# Design review: a two-helix face against a bacterial metallopeptidase family protein

The target is a metallopeptidase family protein from Bacteria, and the sequence used here may be a single domain of it. Everything below, structures and outcomes alike, is computed; no assay has tested whether any of these designs binds.

Target sequence: MEREEFDLIVEQCWNELPEEWKKELEEANISYEIIDLATNEIAAKAGTSPWNLLGLFSGVPKTVRHKGFEPMAFPDRITVFRLPIMSRVFDIENLRKTIKHVLYHEIGHYFGLSEDELRQAQGDPL

Starting design, a 76-residue minibinder: GLEEAARRVVEARDRVIDRQKSGPQALENAKRKGRSSRQVRAVEIIAVAALEEAIKDLALKIRQLREEAVRRALGL

Backbone model:
Amino acid sequence: MEREEFDLIVEQCWNELPEEWKKELEEANISYEIIDLATNEIAAKAGTSPWNLLGLFSGVPKTVRHKGFEPMAFPDRITVFRLPIMSRVFDIENLRKTIKHVLYHEIGHYFGLSEDELRQAQGDPL
Amino acid sequence: GLEEAARRVVEARDRVIDRQKSGPQALENAKRKGRSSRQVRAVEIIAVAALEEAIKDLALKIRQLREEAVRRALGL
Repeated sequence: MEREEFDLIVEQCWNELPEEWKKELEEANISYEIIDLATNEIAAKAGTSPWNLLGLFSGVPKTVRHKGFEPMAFPDRITVFRLPIMSRVFDIENLRKTIKHVLYHEIGHYFGLSEDELRQAQGDPL
Repeated sequence: GLEEAARRVVEARDRVIDRQKSGPQALENAKRKGRSSRQVRAVEIIAVAALEEAIKDLALKIRQLREEAVRRALGL
């Protein structure tokens, strides 16, 4: 699948997020980006390898944010990693499902949820 | 297959029901664990989204089975 088509699907999945989340993320100045593959350094900091890292929340979780804190020096972002996702899925419906799973997972980290809490809420990926 | 997709719907439904049924108790448990009401709300939203995706997956598999049955009936 070409990069441009992948990017459109991510945009569609982002737009389908709950309105209350989209509003809050906009107010927090949090957007998404799409990167082909994490560097070894980024993946190691996330506790994994580049080909195992499907998404990442970079920033200050909601639980430690307050009105006086501005993340101006390092913008908060949600990153979707294209190549690891594409390596695991082979049809459009599974691709959409996987991208949505990744987005909800990383936004869950923004809200301060742990990996265990996210696993309990999301179940295993399809 | 179809049975697995149906099982995933039931499991996702049970996660949603657990969050909603124990609303007041879930809030009290979250306070003891140091969670905010926003974290409780986020967990519920995530569980509901997972259920919606499981339902879509089951519906897709049912549609695929219907299409296969039609093809077999027509000799295609």

Residues of the target are always called target residues; all others belong to the binder. The starting design lays two helices, and the loop between them, against a target surface that mixes acidic, basic and greasy patches. Helix 2 carries most of the interface. Its R38 and R41 form salt bridges with target E24 and E20, I45 and I46 rest against target W21, and A49 and A50 sit close to target Y104 and Q122. Further along, E53 pairs with target K100. The loop residue R35 pairs with target E117, while Q39, A42 and V43 cover target F111 to L113. Helix 1 contributes less, chiefly R15, whose side chain hydrogen-bonds to the backbone of target Q120. Each mutant below is compared with the current lead, which at first is this starting design.

1. The first mutant combines R15L on helix 1 with I46L on helix 2. R15 holds the backbone of target Q120 and lies against target A121; I46 fills the space between target W21, A121 and Q122. Should R15L and I46L be adopted, the target is predicted to be held far more weakly. The model finds no pose it trusts, so the new contacts cannot be read. Swapping a charged, hydrogen-bonding side chain for a greasy one may contribute, but the pair does not show which substitution matters. The starting design remains the current lead.

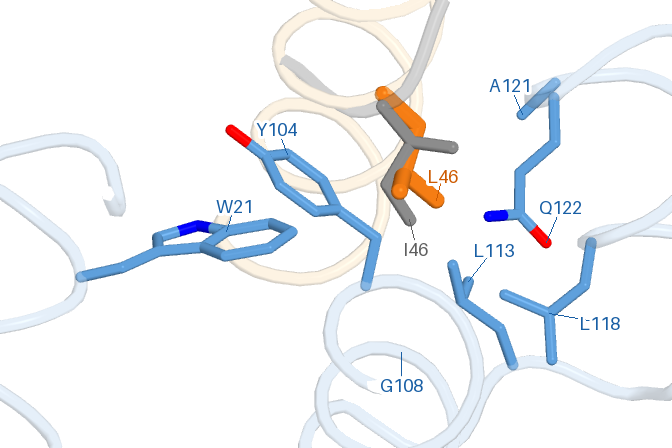
I46L in the first mutant, with the old side chain gray, the new one orange and target residues W21, Y104, G108, L113, L118, A121 and Q122 blue. Each close-up shows one of several predicted models, with close polar atoms joined by dashes; the text counts only contacts that most of the models share.

2. The next mutant carries R38H and A50L, both on helix 2. R38 forms a salt bridge with target E24 while lying along target K62, a like charge; A50 is a small residue resting on target Q122. Against the target, the R38H and A50L mutant is predicted to perform far worse than the current lead. Again the modelled pose is too uncertain to give contacts. Histidine is usually a weaker positive charge than arginine, and leucine is much bulkier than alanine, so either change could plausibly hurt. The current lead is unchanged.

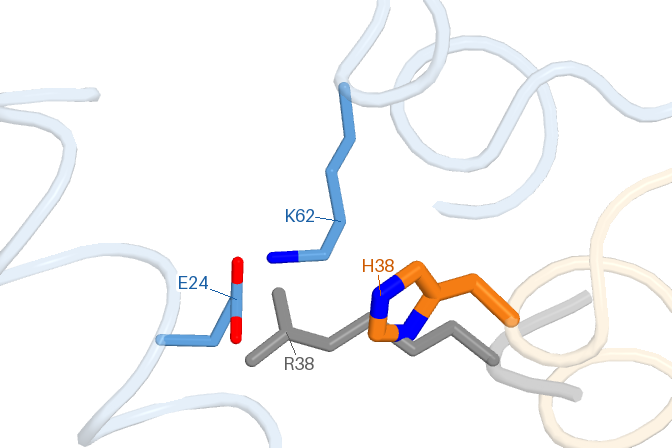
R38H beside target residues E24 and K62.

3. This mutant pairs I46L with K56A, further along helix 2. I46 touches target W21, A121 and Q122, while K56 sits near target K100, positive facing positive. The sequence containing I46L and K56A is predicted to bind the target more loosely. L46 keeps all the old neighbors and adds target Y104; A56 has no lasting contact, and R35 no longer lies against target E117. Removing a like charge would ordinarily be expected to help, so these contacts do not clearly explain the loss. The current lead stays.

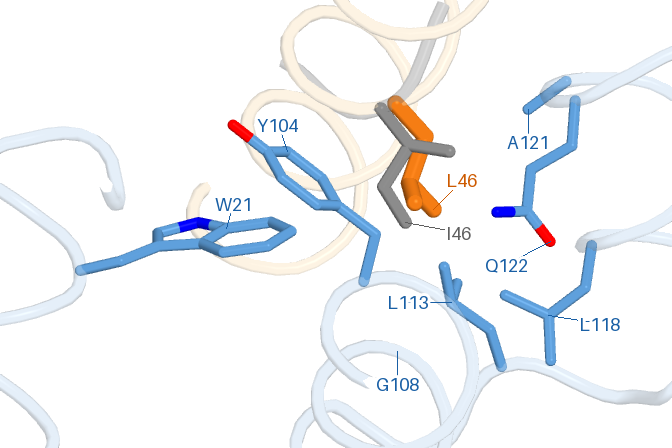
I46L in the mutant that also carries K56A, with target residues W21, Y104, G108, L113, L118, A121 and Q122.

4. Here S37P, at the start of helix 2, joins R72E, near the binder's far end. Neither S37 nor R72 has a steady contact with the target. What S37P and R72E do to predicted binding is leave it about as it was. The new proline and glutamate do not reach the target either, which probably explains the small effect. The pair is not carried forward.

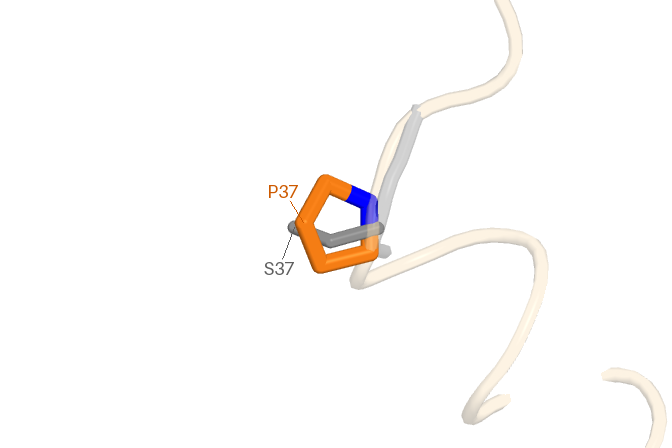
S37P, with no target residue close enough to be drawn.

5. A single substitution follows, E53Y on helix 2. E53 forms a salt bridge with target K100. Provided E53Y is present, the binder's hold on the target is expected to loosen. Y53 still meets target K100, through a hydrogen bond and by lying against it, but it has no negative charge to offer. The likely reason is that a neutral ring is a poorer partner than an acid for this lysine. E53 is kept in the current lead.

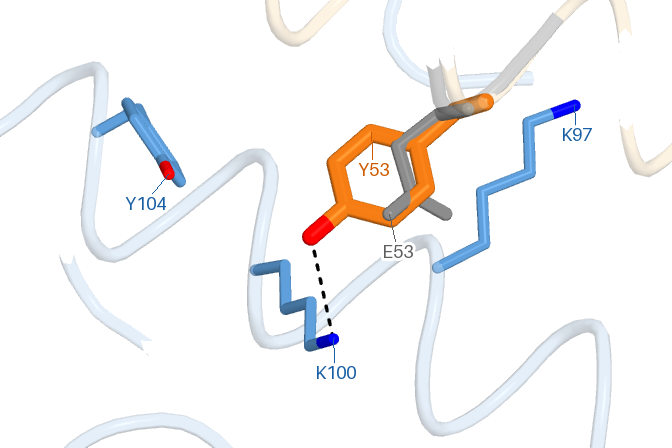
E53Y near target residues K97, K100 and Y104.

6. R19S changes helix 1. R19 only grazes target Q120 and A121, with no charged partner there. By the prediction, R19S appears to boost binding. S19 makes no steady contact of its own, while nearby R15 now also reaches target G123. One plausible reading is that the arginine's unpaired charge brings little at this spot, and a small polar residue avoids that cost. R19S is carried forward, and the design containing it becomes the current lead.

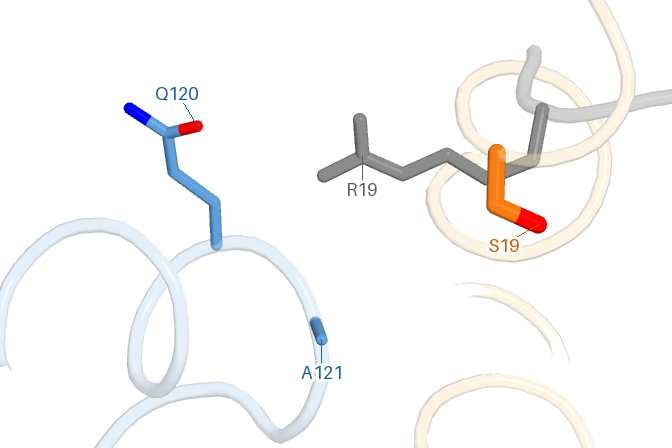
R19S beside target residues Q120 and A121.

7. R15A trims the neighboring contact on helix 1. In the current lead, R15 lies across target A121, Q122 and G123. Should R15A be adopted, the target is predicted to be held about equally tightly. A15 merely brushes target Q120 and A121, so most of the arginine's contact is gone. The inference is that these contacts, made without a charged partner, add little to predicted binding. R15 stays in the current lead.

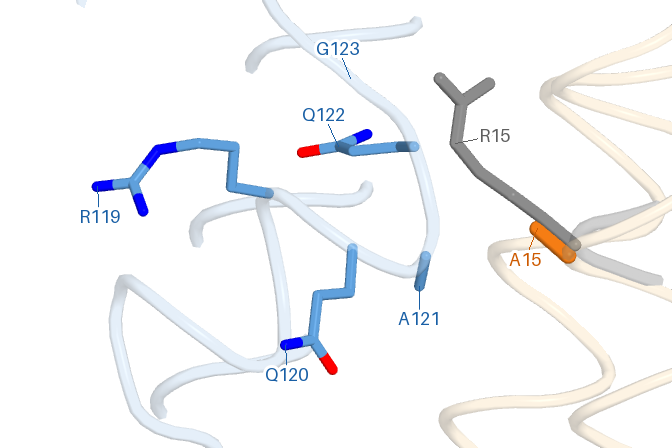
R15A near target residues R119, Q120, A121, Q122 and G123.

8. This mutant joins R15E on helix 1 to R41K on helix 2. R15 covers target A121, Q122 and G123; R41 forms a salt bridge with target E20. Against the target, the R15E and R41K mutant is predicted to perform worse than the current lead. E15 now rests on target Q120 alone, and K41 scarcely meets target E20, losing the salt bridge. That lost charge pair may well be part of the cost, but the two substitutions are not separated. Neither is kept.

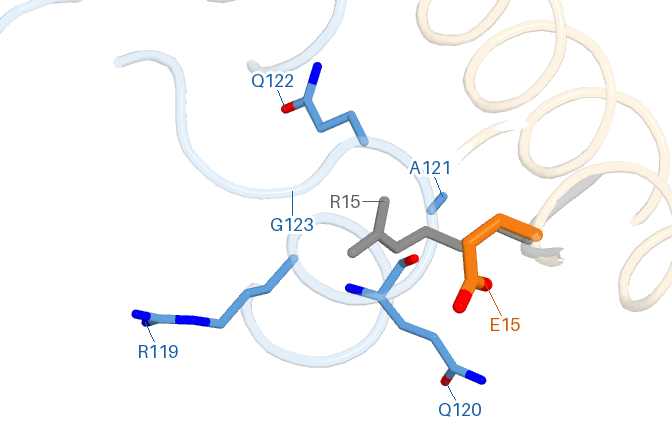
R15E near target residues R119, Q120, A121, Q122 and G123.

9. D57E lengthens an acidic side chain on helix 2. D57 lies only at the edge of target K97. The sequence containing D57E is predicted to bind the target with about unchanged tightness. E57 does gain a salt bridge with target K97, but A50 loses its contact with target Q122. The gain and the loss may roughly cancel. D57 stays in the current lead.

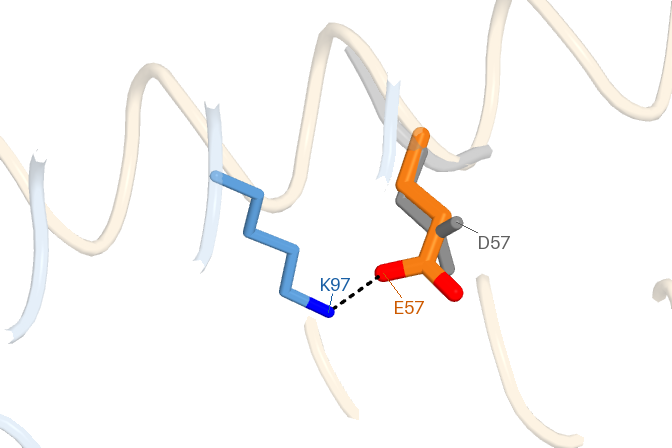
D57E facing target residue K97.

10. R35H in the loop comes with I46T on helix 2. R35 forms a salt bridge with target E117 and lies against it; I46 sits among target W21, A121 and Q122. What R35H and I46T do to predicted binding is weaken it severely. No trustworthy pose emerges, so the contacts after the change are unknown. Threonine is smaller and more polar than isoleucine, a likely handicap beside a tryptophan, though R35H could be equally to blame. The current lead is unchanged.

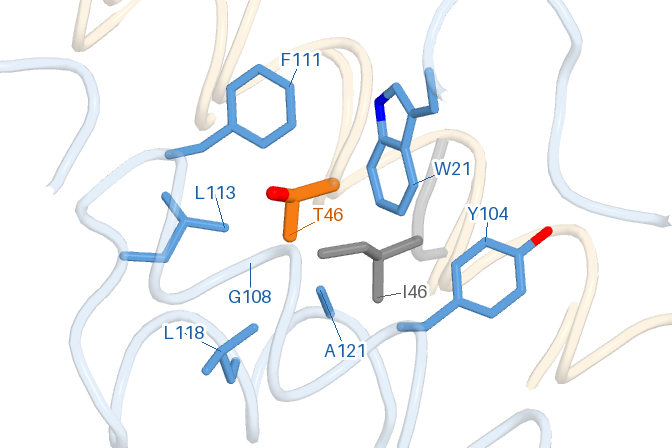
I46T laid onto the earlier design's pose, with target residues W21, Y104, G108, F111, L113, L118 and A121.

11. A50L returns, this time with D57A. A50 rests on target Q122, and D57 just reaches target K97. Provided A50L and D57A are both present, the binder's hold on the target is expected to loosen badly. Once more the model settles on no reliable pose. Crowding by the larger leucine is a reasonable suspicion, but A50L has been tried only alongside another substitution, so it remains a suspicion. The current lead stays.

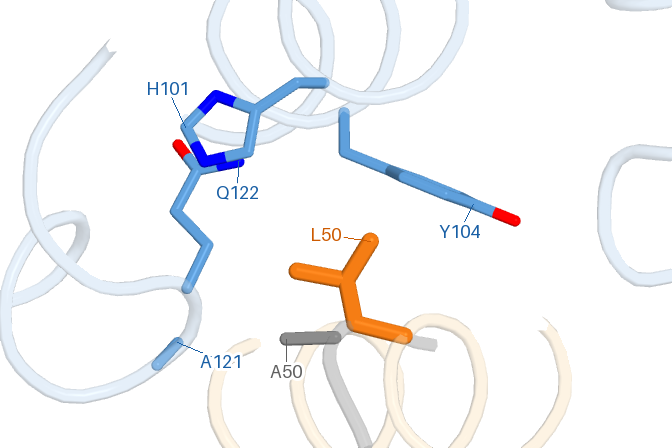
A50L near target residues H101, Y104, A121 and Q122.

12. A49F puts a large aromatic residue in the middle of helix 2. A49 touches target Y104. By the prediction, A49F appears to be roughly neutral. F49 covers target K100 as well as Y104, yet other contacts disappear: R15 with target A121, E53 with target K100, and L60 with target E93. The added aromatic surface probably does no more than pay for these losses. A49 is retained.

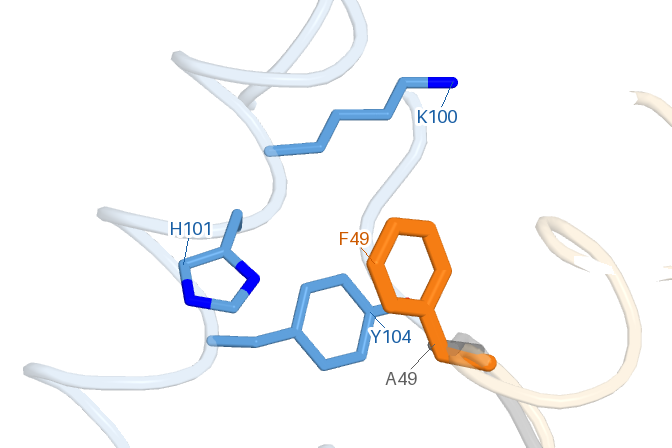
A49F near target residues K100, H101 and Y104.

13. The same position takes a polar residue in A49Q, combined with E3A near the start of helix 1. A49 touches target Y104, and E3 touches nothing on the target. Should E3A and A49Q be adopted, the target is predicted to be held more tightly. Q49 still lies against target Y104, and A3 remains clear of the target. Elsewhere, the S22 side chain now hydrogen-bonds to the backbone of target Q120, and A26 settles against target Q120 and A121. In exchange, R15 gives up target A121 and G123, and R35 no longer lies against target E117. The closer fit of helix 1 may account for the gain, though the pair leaves the credit undivided. Both substitutions are carried forward in the new current lead.

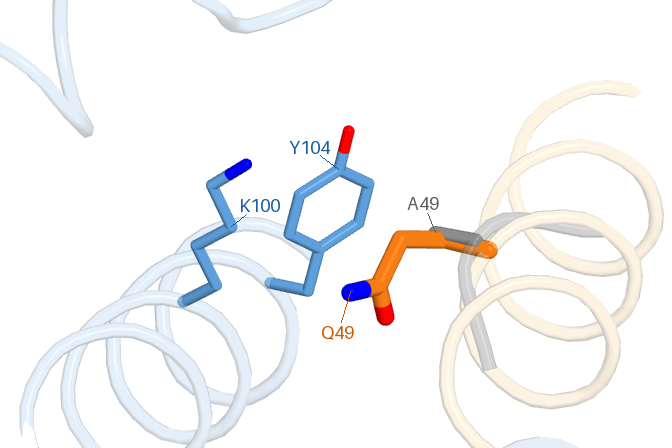
A49Q near target residues K100 and Y104.

14. S19R restores the arginine on helix 1, and Q49H changes helix 2. S19 has no steady contact, while Q49 touches target Y104. Against the target, the S19R and Q49H mutant is predicted to perform far worse than the current lead. R19 only skims target Q120 and A121. H49 meets target K100 as well as Y104, and R38 gains target F111, but the S22 and A26 contacts vanish. Losing those helix 1 contacts is a plausible cause; the share due to each substitution is open. The current lead is kept.

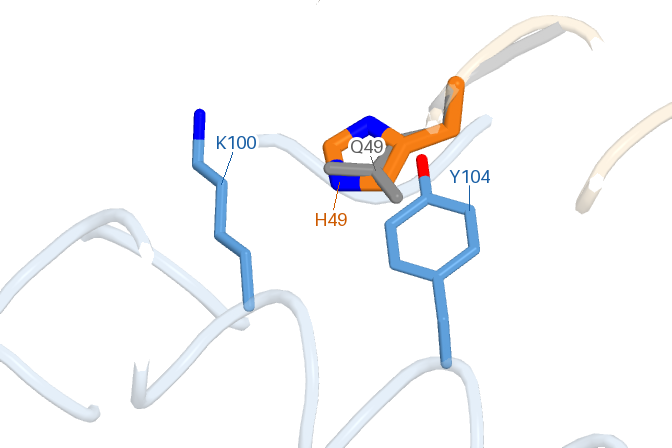
Q49H in the mutant that also carries S19R, near target residues K100 and Y104.

15. Q49H is now tried alone. Q49 touches target Y104. The sequence containing Q49H is predicted to bind the target more loosely. H49 again spans target K100 and Y104, and again the S22 hydrogen bond and the A26 contacts are lost. The likely inference is that touching the lysine does not repay the loss on helix 1. Q49 stays.

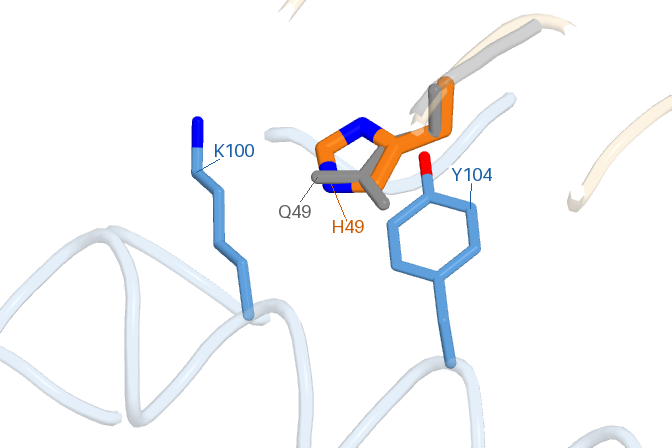
Q49H as a lone substitution, near target residues K100 and Y104.

16. D57E is tested again, now in the changed current lead. D57 still only grazes target K97. What D57E does to predicted binding here is weaken it. E57 forms a salt bridge with target K97 and lies against it, and R15 regains target G123, but S22 and A26 lose their contacts with target Q120 and A121. The new charge pair seems not to make up for them. D57 remains.

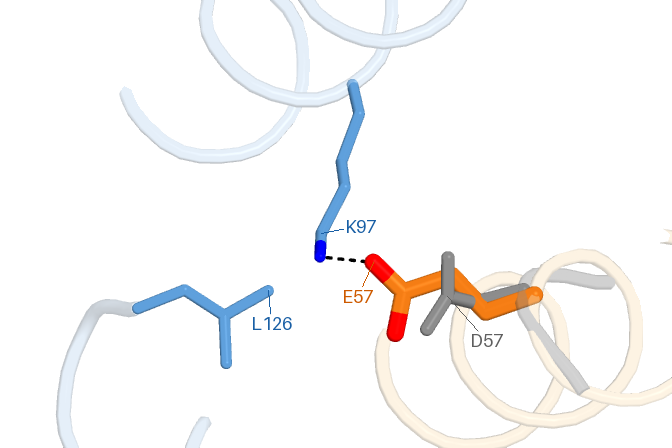
D57E near target residues K97 and L126.

17. Q49H comes back together with Q64R, further along helix 2. Q49 touches target Y104; Q64 has no steady contact. Provided Q49H and Q64R are present, the binder's hold on the target is expected to loosen. H49 meets target K100 and Y104, R64 reaches nothing, and R15 regains target A121, while the S22 and A26 contacts disappear. Since Q49H alone is also predicted to weaken binding, it probably explains much of this result. The current lead is unchanged.

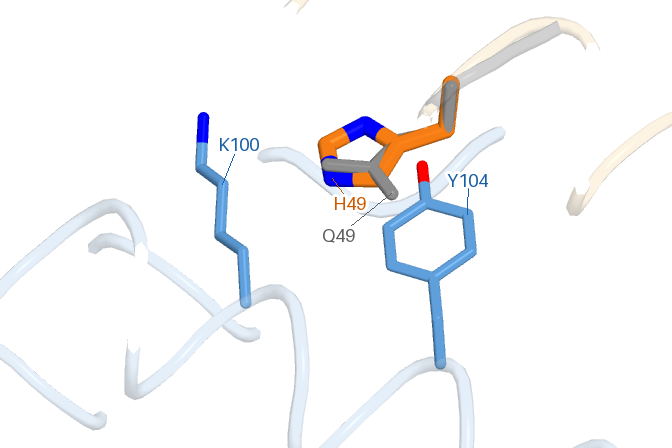
Q49H in the mutant that also carries Q64R, near target residues K100 and Y104.

18. A3K and V9I both alter helix 1. Neither A3 nor V9 has a steady contact with the target. By the prediction, A3K and V9I together appear to be roughly neutral. K3 and I9 stay clear of the target too, which fits the small effect. Neither is carried forward.

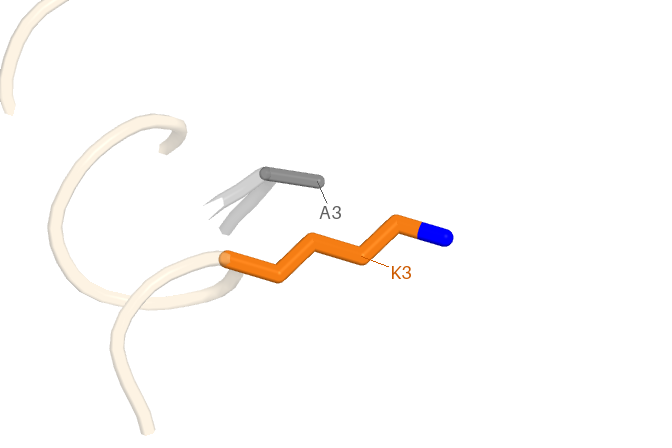
A3K, with no target residue close enough to be drawn.

The best design overall is therefore the one carrying R19S, E3A and A49Q. It is predicted to bind far better than the starting design, and its modelled interface is confident.

Final design: GLAEAARRVVEARDRVIDSQKSGPQALENAKRKGRSSRQVRAVEIIAVQALEEAIKDLALKIRQLREEAVRRALGL

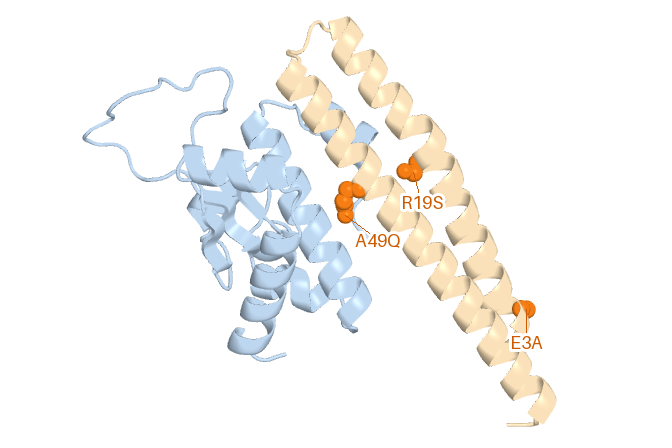
The whole final complex, with the target pale blue, the binder pale orange and the side chains that differ from the start shown as orange spheres.

**What this target wants from a binder**

The predictions favor a helix 2 that matches charge at its start and stays greasy in its middle. Positive side chains suit target E20, E24 and E117: in the final model, R41, R38, and R35 with K33 fill these roles. Replacing R41, R38 or R35 comes with weaker predicted binding each time, but always beside a second substitution, so their individual worth is unproven. I45 and I46 supply the greasy contact to target W21, and no change tried at 46 helps, though none was tried alone. A42 and V43 cover target F111 and L113.

Position 50 is best left small, since both mutants with leucine there are predicted to fare far worse, each with a partner substitution. At 49, beside target Y104, glutamine belongs to the best design, phenylalanine is about neutral in place of the earlier alanine, and histidine is predicted to be worse than glutamine. An acid at 53 is favored over tyrosine near target K100. At 57, lengthening the acid toward target K97 brings no predicted gain.

On helix 1, the predictions favor small residues that let it sit close: S22 and A26 against target Q120 and A121, with serine rather than arginine at 19. Position 15 tolerates alanine. The main thing to avoid is a new contact on helix 2 that costs those on helix 1; a salt bridge or larger contact gained there is not, by itself, a sign of a better design.